# Fitting a minibinder to a tetratricopeptide repeat protein

The surface that this binder covers is largely helical. Leucines, alanines and a tyrosine offer nonpolar contact, while glutamines and charged side chains offer partners for hydrogen bonds and salt bridges. It belongs to a tetratricopeptide repeat protein from Nostoc sp., and the sequence shown may be just one domain.

Target: MKQKPDDVVAYVRLAKLLSDQNKTEAALALFQQALKIEPSVQIYTDLGMWLLDIQKPEEAIAAFQEALRLNPGHQNAAQAFNKLQHNSHDR

Starting design, a minibinder of 94 residues: EEEEEESEEERERRLLRIMVIILNAIAFLRGGGINPEQARQKYEELSKEKDKRKTLRRLVKKARRALAASGDSSSSAAVALRALIEVAERALAS

All structures and effects on binding here are computed, not measured. Each candidate is compared with its parent, the best design so far. Mutations are always in the binder, and the target's residues are labelled as such.

## Helices 2 and 4 of the binder

The first candidate, Y43I, replaces a helix 2 tyrosine that rests against target D6 and hydrogen bonds to it. The mutation leaves the binder's predicted hold far looser than the parent's. No reliable binding arrangement emerges. Isoleucine is shorter and has no hydroxyl, so it probably cannot serve the aspartate as tyrosine does.

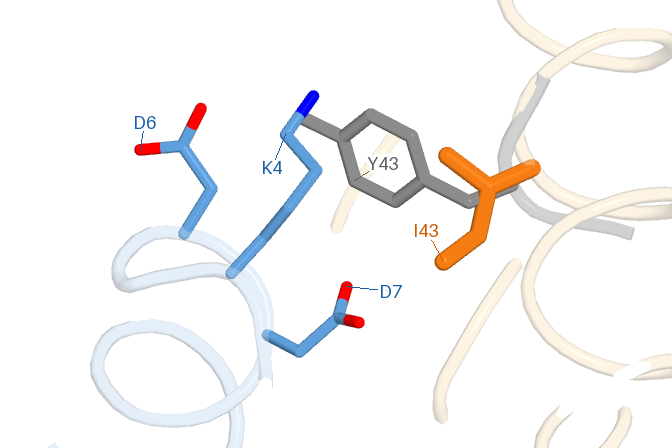
Y43I near target K4, D6 and D7, with the old side chain in gray, the new one in orange and target residues in blue. Only one of the repeated predictions is pictured each time, with dashes for its possible hydrogen bonds; the description keeps to bonds found in a majority of the models.

A77G removes a methyl group in helix 4 that only grazes target Q33. It is worth a look because it severely impairs predicted binding, leaving the binder's position uncertain. So slight a contact hardly explains this, though glycine's flexibility may destabilize the helix.

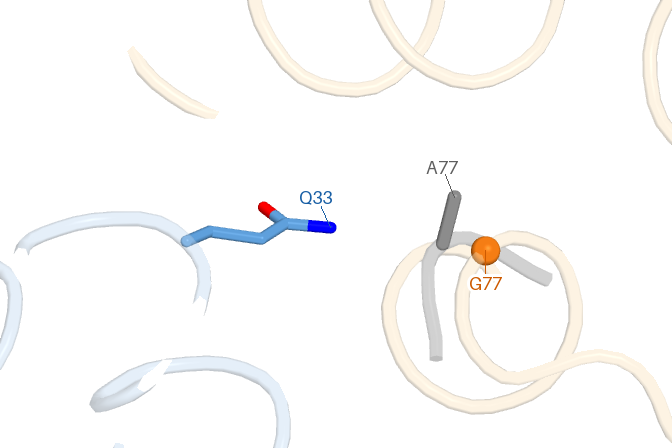
A77G beside target Q33.

V79N and E86K together alter a valine lying against target E25 and A26 and a glutamate that forms a salt bridge with target K23. For this variant, computed affinity declines steeply, and no dependable complex is found. Lysine would face a like charge and asparagine offers less nonpolar surface, but their effects cannot be separated.

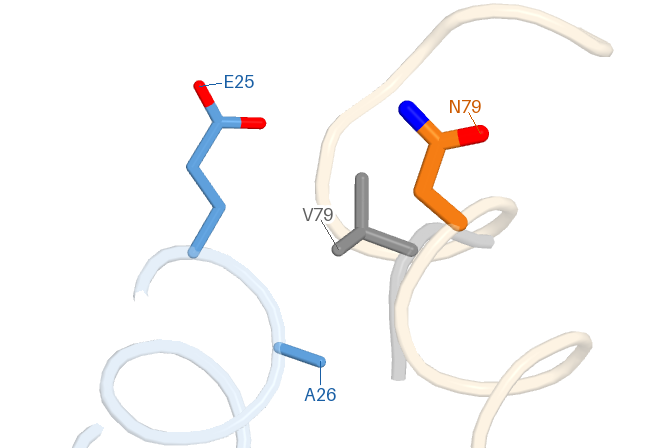
V79N beside target E25 and A26.

A39E changes a helix 2 alanine at the fringe of target I37. The modelled grip becomes much weaker, with no clear placement of the binder. A larger, charged side chain may be hard to accommodate beside that nonpolar residue.

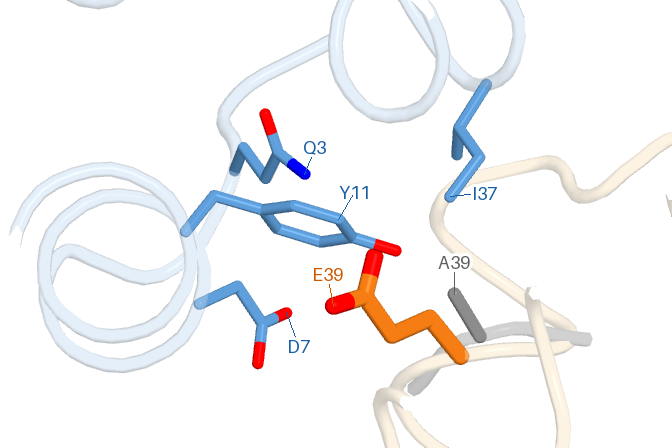
A39E among target Q3, D7, Y11 and I37.

Y43L returns to the tyrosine bonded to target D6. The result bears examining, since predicted binding suffers badly and the complex is again unresolved. Leucine suits a helix better than isoleucine does, so their shared failure suggests a need for tyrosine's reach or polar tip.

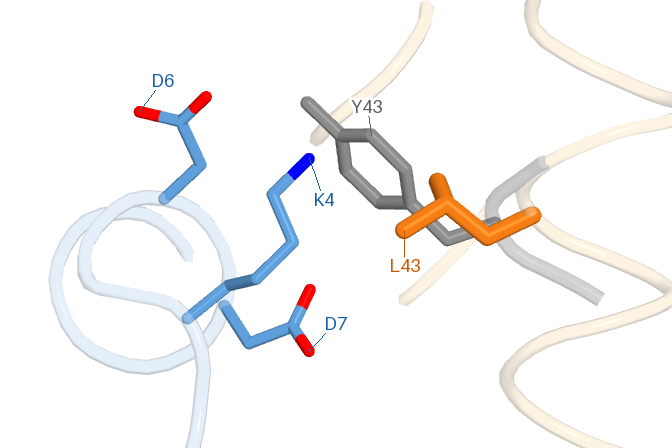
Y43L near target K4, D6 and D7.

E86F substitutes an aromatic ring for the glutamate paired with target K23. Expected affinity falls sharply, and no trustworthy pose remains. Both replacements tried here remove the negative charge, which suggests that the salt bridge helps anchor helix 4.

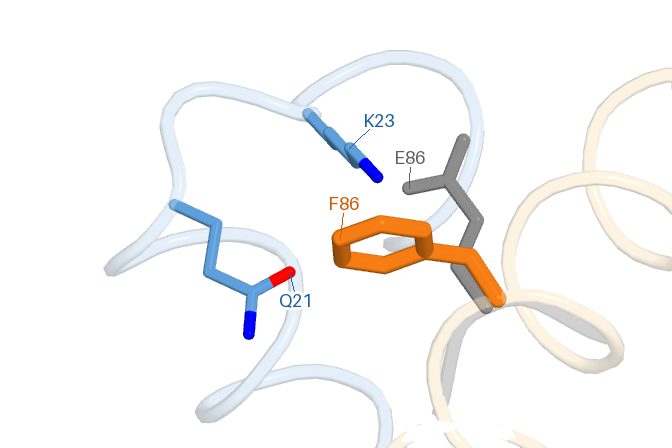
E86F beside target Q21 and K23.

A77V enlarges the alanine skimming target Q33, while V87A shortens a valine that sits against target L17. The pair leaves the predicted hold far looser, without a settled binding mode. Crowding at the first site or lost nonpolar contact at the second could be responsible.

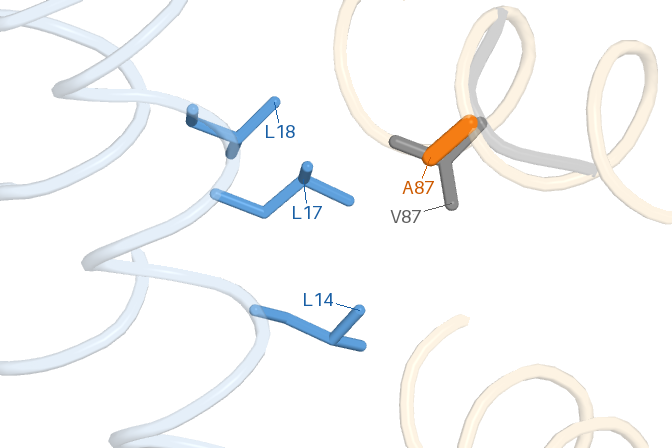
V87A facing target L14, L17 and L18.

I34L reshapes a loop residue resting on target I37, and A77P accompanies it near target Q33. This candidate merits attention because modelled binding deteriorates greatly, and the binder cannot be placed with confidence. Proline tends to disrupt helices, although the leucine may also contribute. The starting design remains the parent.

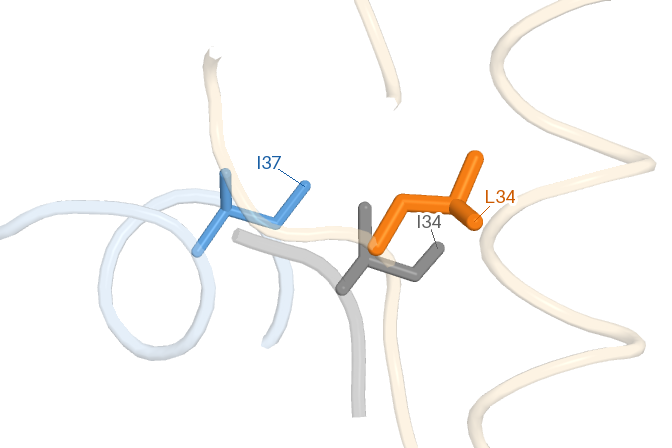
I34L beside target I37.

## Helix 1 and the turn into helix 2

I21Y replaces a helix 1 isoleucine nestled against target A10, Y11 and L14. For this variant, predicted affinity drops steeply, with no credible pose. The broad, rigid ring is probably too large for the space.

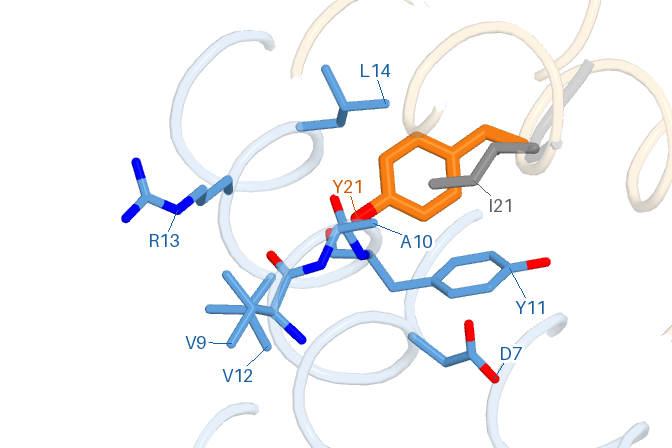
I21Y among target A10, Y11, L14 and their neighbours.

P36A changes a proline in helix 2 that contacts target E38. It leaves the computed hold tighter than the parent's. Alanine contacts the same glutamate, so no new partner explains the gain; a less constrained backbone may let the helix settle more favorably. P36A is carried forward into the new parent.

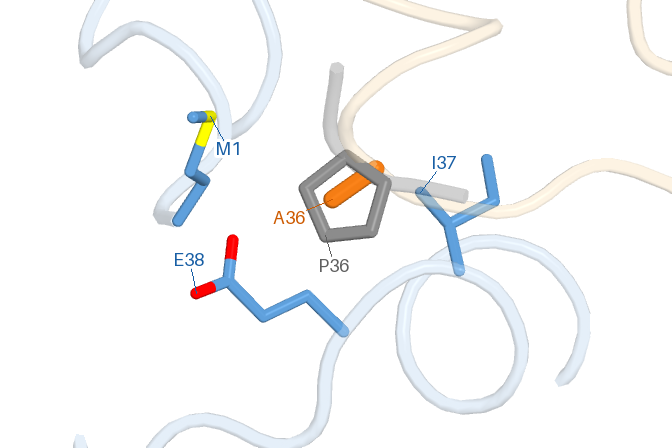
P36A near target M1, I37 and E38.

I21G strips away the side chain that meets target A10, Y11 and L14. It deserves a look because it greatly impairs predicted binding, and no convincing complex forms. Glycine would leave a gap against this nonpolar patch and could also loosen helix 1.

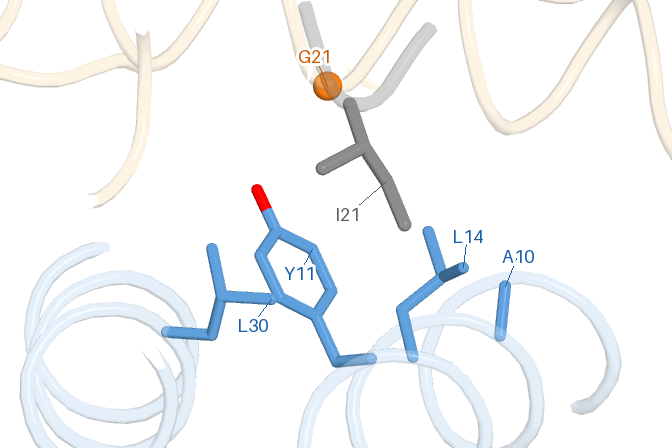
I21G facing target A10, Y11, L14 and L30.

I34M exchanges the loop isoleucine on target I37 for an unbranched side chain. Modelled affinity declines by a wide margin. The binder is still placed, but methionine only brushes target I37. Since both residues are hydrophobic, isoleucine's compact, branched shape appears to matter.

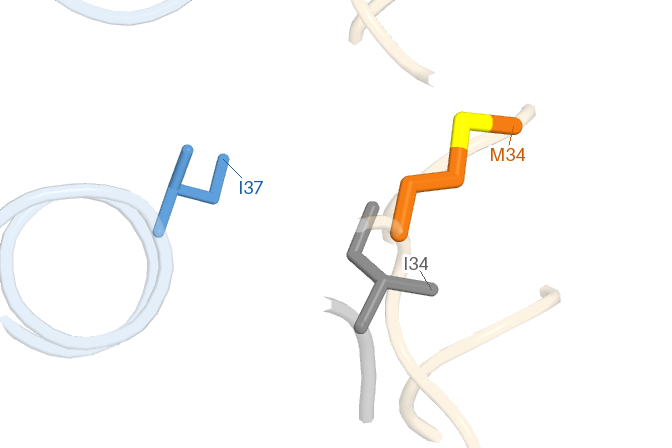
I34M beside target I37.

I21R comes with V79T, altering the contacts with target A10, Y11 and L14 and with target E25 and A26, respectively. Together they leave the expected grip much weaker and the pose undetermined. Burying arginine's charge in a nonpolar patch is a plausible cause, though this candidate does not isolate it.

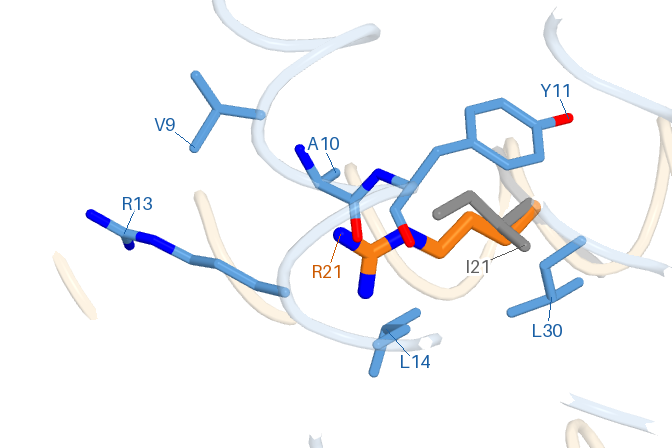
I21R among target V9, A10, Y11, R13, L14 and L30.

I21S changes the same isoleucine, while N35V replaces a loop asparagine that lightly touches target I37. The combination is of interest because predicted binding is far poorer, with no reliable arrangement. Small, polar serine would fill the space poorly, consistent with the other substitutions at binder position 21, but the valine may share the blame.

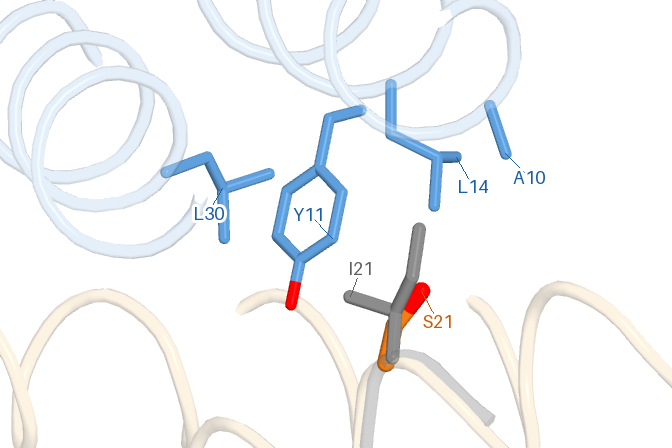
I21S facing target A10, Y11, L14 and L30.

R17Y and A25T both lie in helix 1. The arginine contacts target A10 but sits close to the like charge of target R13, and the alanine scarcely reaches target Q33. For this variant, computed affinity improves. Y17 spreads across target V9, A10, R13 and L14, T25 hydrogen bonds to target Q33, and binder I21 gains contact with target L30. Reduced repulsion, broader packing and the new bond could all help, so neither mutation earns sole credit. Both join P36A in the parent.

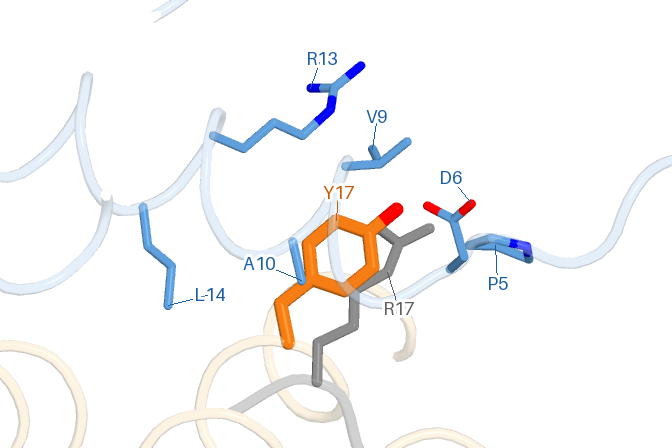
R17Y among target P5, D6, V9, A10, R13 and L14.

## Where helices 1 and 4 meet the target's polar residues

N24L replaces an asparagine hydrogen bonded to target Y11, and S76I replaces a serine just within reach of target A29 and Q32. They leave the predicted hold far looser, with no well-defined pose. Leucine cannot keep the hydrogen bond and isoleucine adds bulk beside a polar residue; either could be costly.

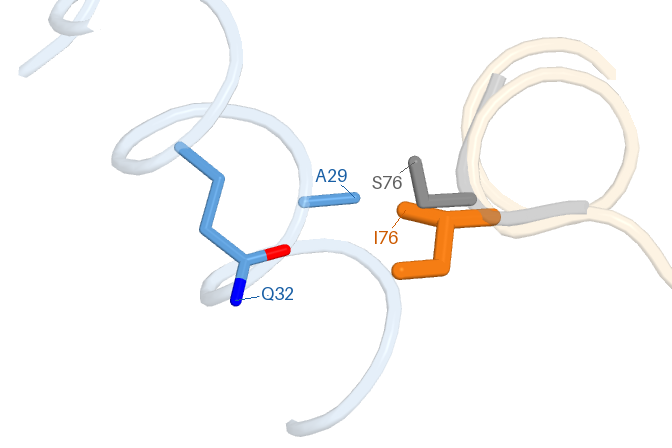
S76I beside target A29 and Q32.

V79I adds a carbon to the valine against target E25 and A26. It is worth a look because it does little to modelled binding. Isoleucine keeps the same partners, suggesting that there is room for the extra carbon but little to gain from it. The parent is retained.

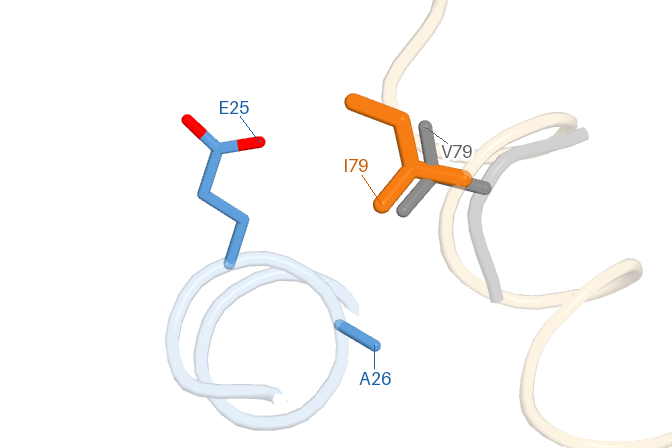
V79I beside target E25 and A26.

S76N and V79T revisit the serine near target A29 and Q32 and the valine on target E25 and A26. Predicted affinity holds roughly steady. N76 lies against target A29 and hydrogen bonds to target Q32, while T79 preserves valine's contacts. The new bond may add little, or may offset a small cost from threonine. Threonine's acceptance here also points toward I21R as the problem in their earlier pairing. Neither mutation is kept.

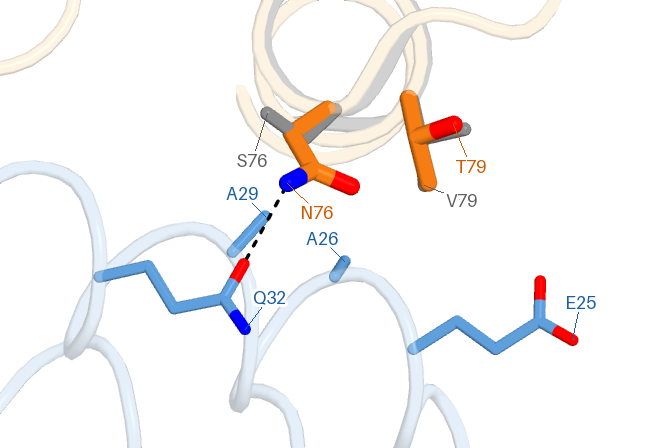
V79T and S76N beside target E25, A26, A29 and Q32.

F28Y adds a hydroxyl to a ring lying on target Q33, K36 and I37, while R40K changes a residue with no consistent target contact. The expected hold is looser than the parent's. Y28 keeps the same partners and K40 has no lasting contact either, so the contacts do not explain the loss. Burying the hydroxyl may be costly, or arginine may support the binder's own fold. The parent stands.

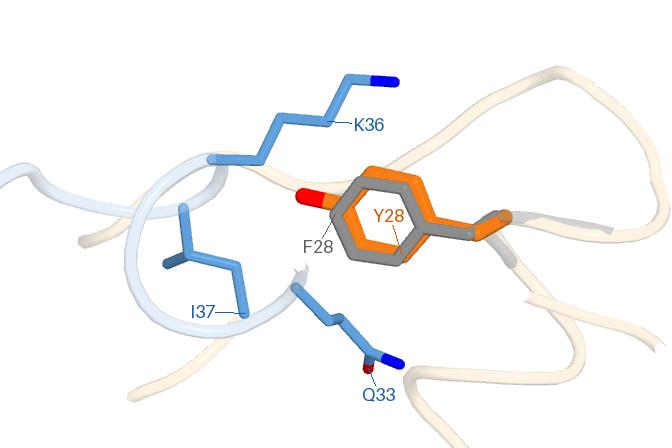
F28Y against target Q33, K36 and I37.

## The whole interface

The best design carries R17Y, A25T and P36A. It is predicted to bind better than the starting design, with a confidently modelled interface.

Final design: EEEEEESEEERERRLLYIMVIILNTIAFLRGGGINAEQARQKYEELSKEKDKRKTLRRLVKKARRALAASGDSSSSAAVALRALIEVAERALAS

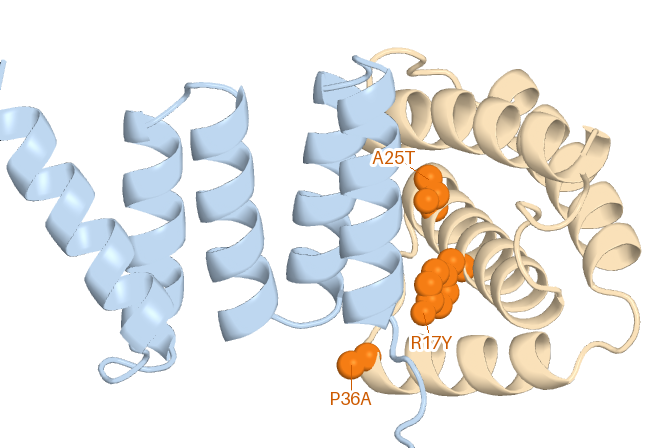
The final complex, with the target in pale blue, the binder in pale orange and side chains that differ from the start as orange spheres.

The predictions favor close nonpolar packing along binder helix 1. I21 fits against target A10, Y11, L14 and L30, and no larger, smaller or charged replacement tried is tolerated. I18 adds contact with target L14, and F28 covers target Q33, K36 and I37. Uncharged, aromatic Y17 beside target R13 is favored in combination with T25, which hydrogen bonds to target Q33, while N24 bonds to target Y11.

In the loop and helix 2, the models prefer branched I34 on target I37, small residues at positions 36 and 39, and tyrosine at 43. Y43 still contacts target D6 in the final complex, although its original hydrogen bond is no longer seen.

In helix 4, they favor acidic E86 opposite target K23 and alanine at position 77, with A83, L84 and V87 meeting target L18, L30 and L17, respectively. Position 79 is more forgiving, accepting valine, isoleucine or, alongside N76, threonine. Above all, the predictions argue against glycine at the helical sites tested, reshaping the side chains at 21 and 34, and trading the interface's polar partners for purely hydrophobic ones.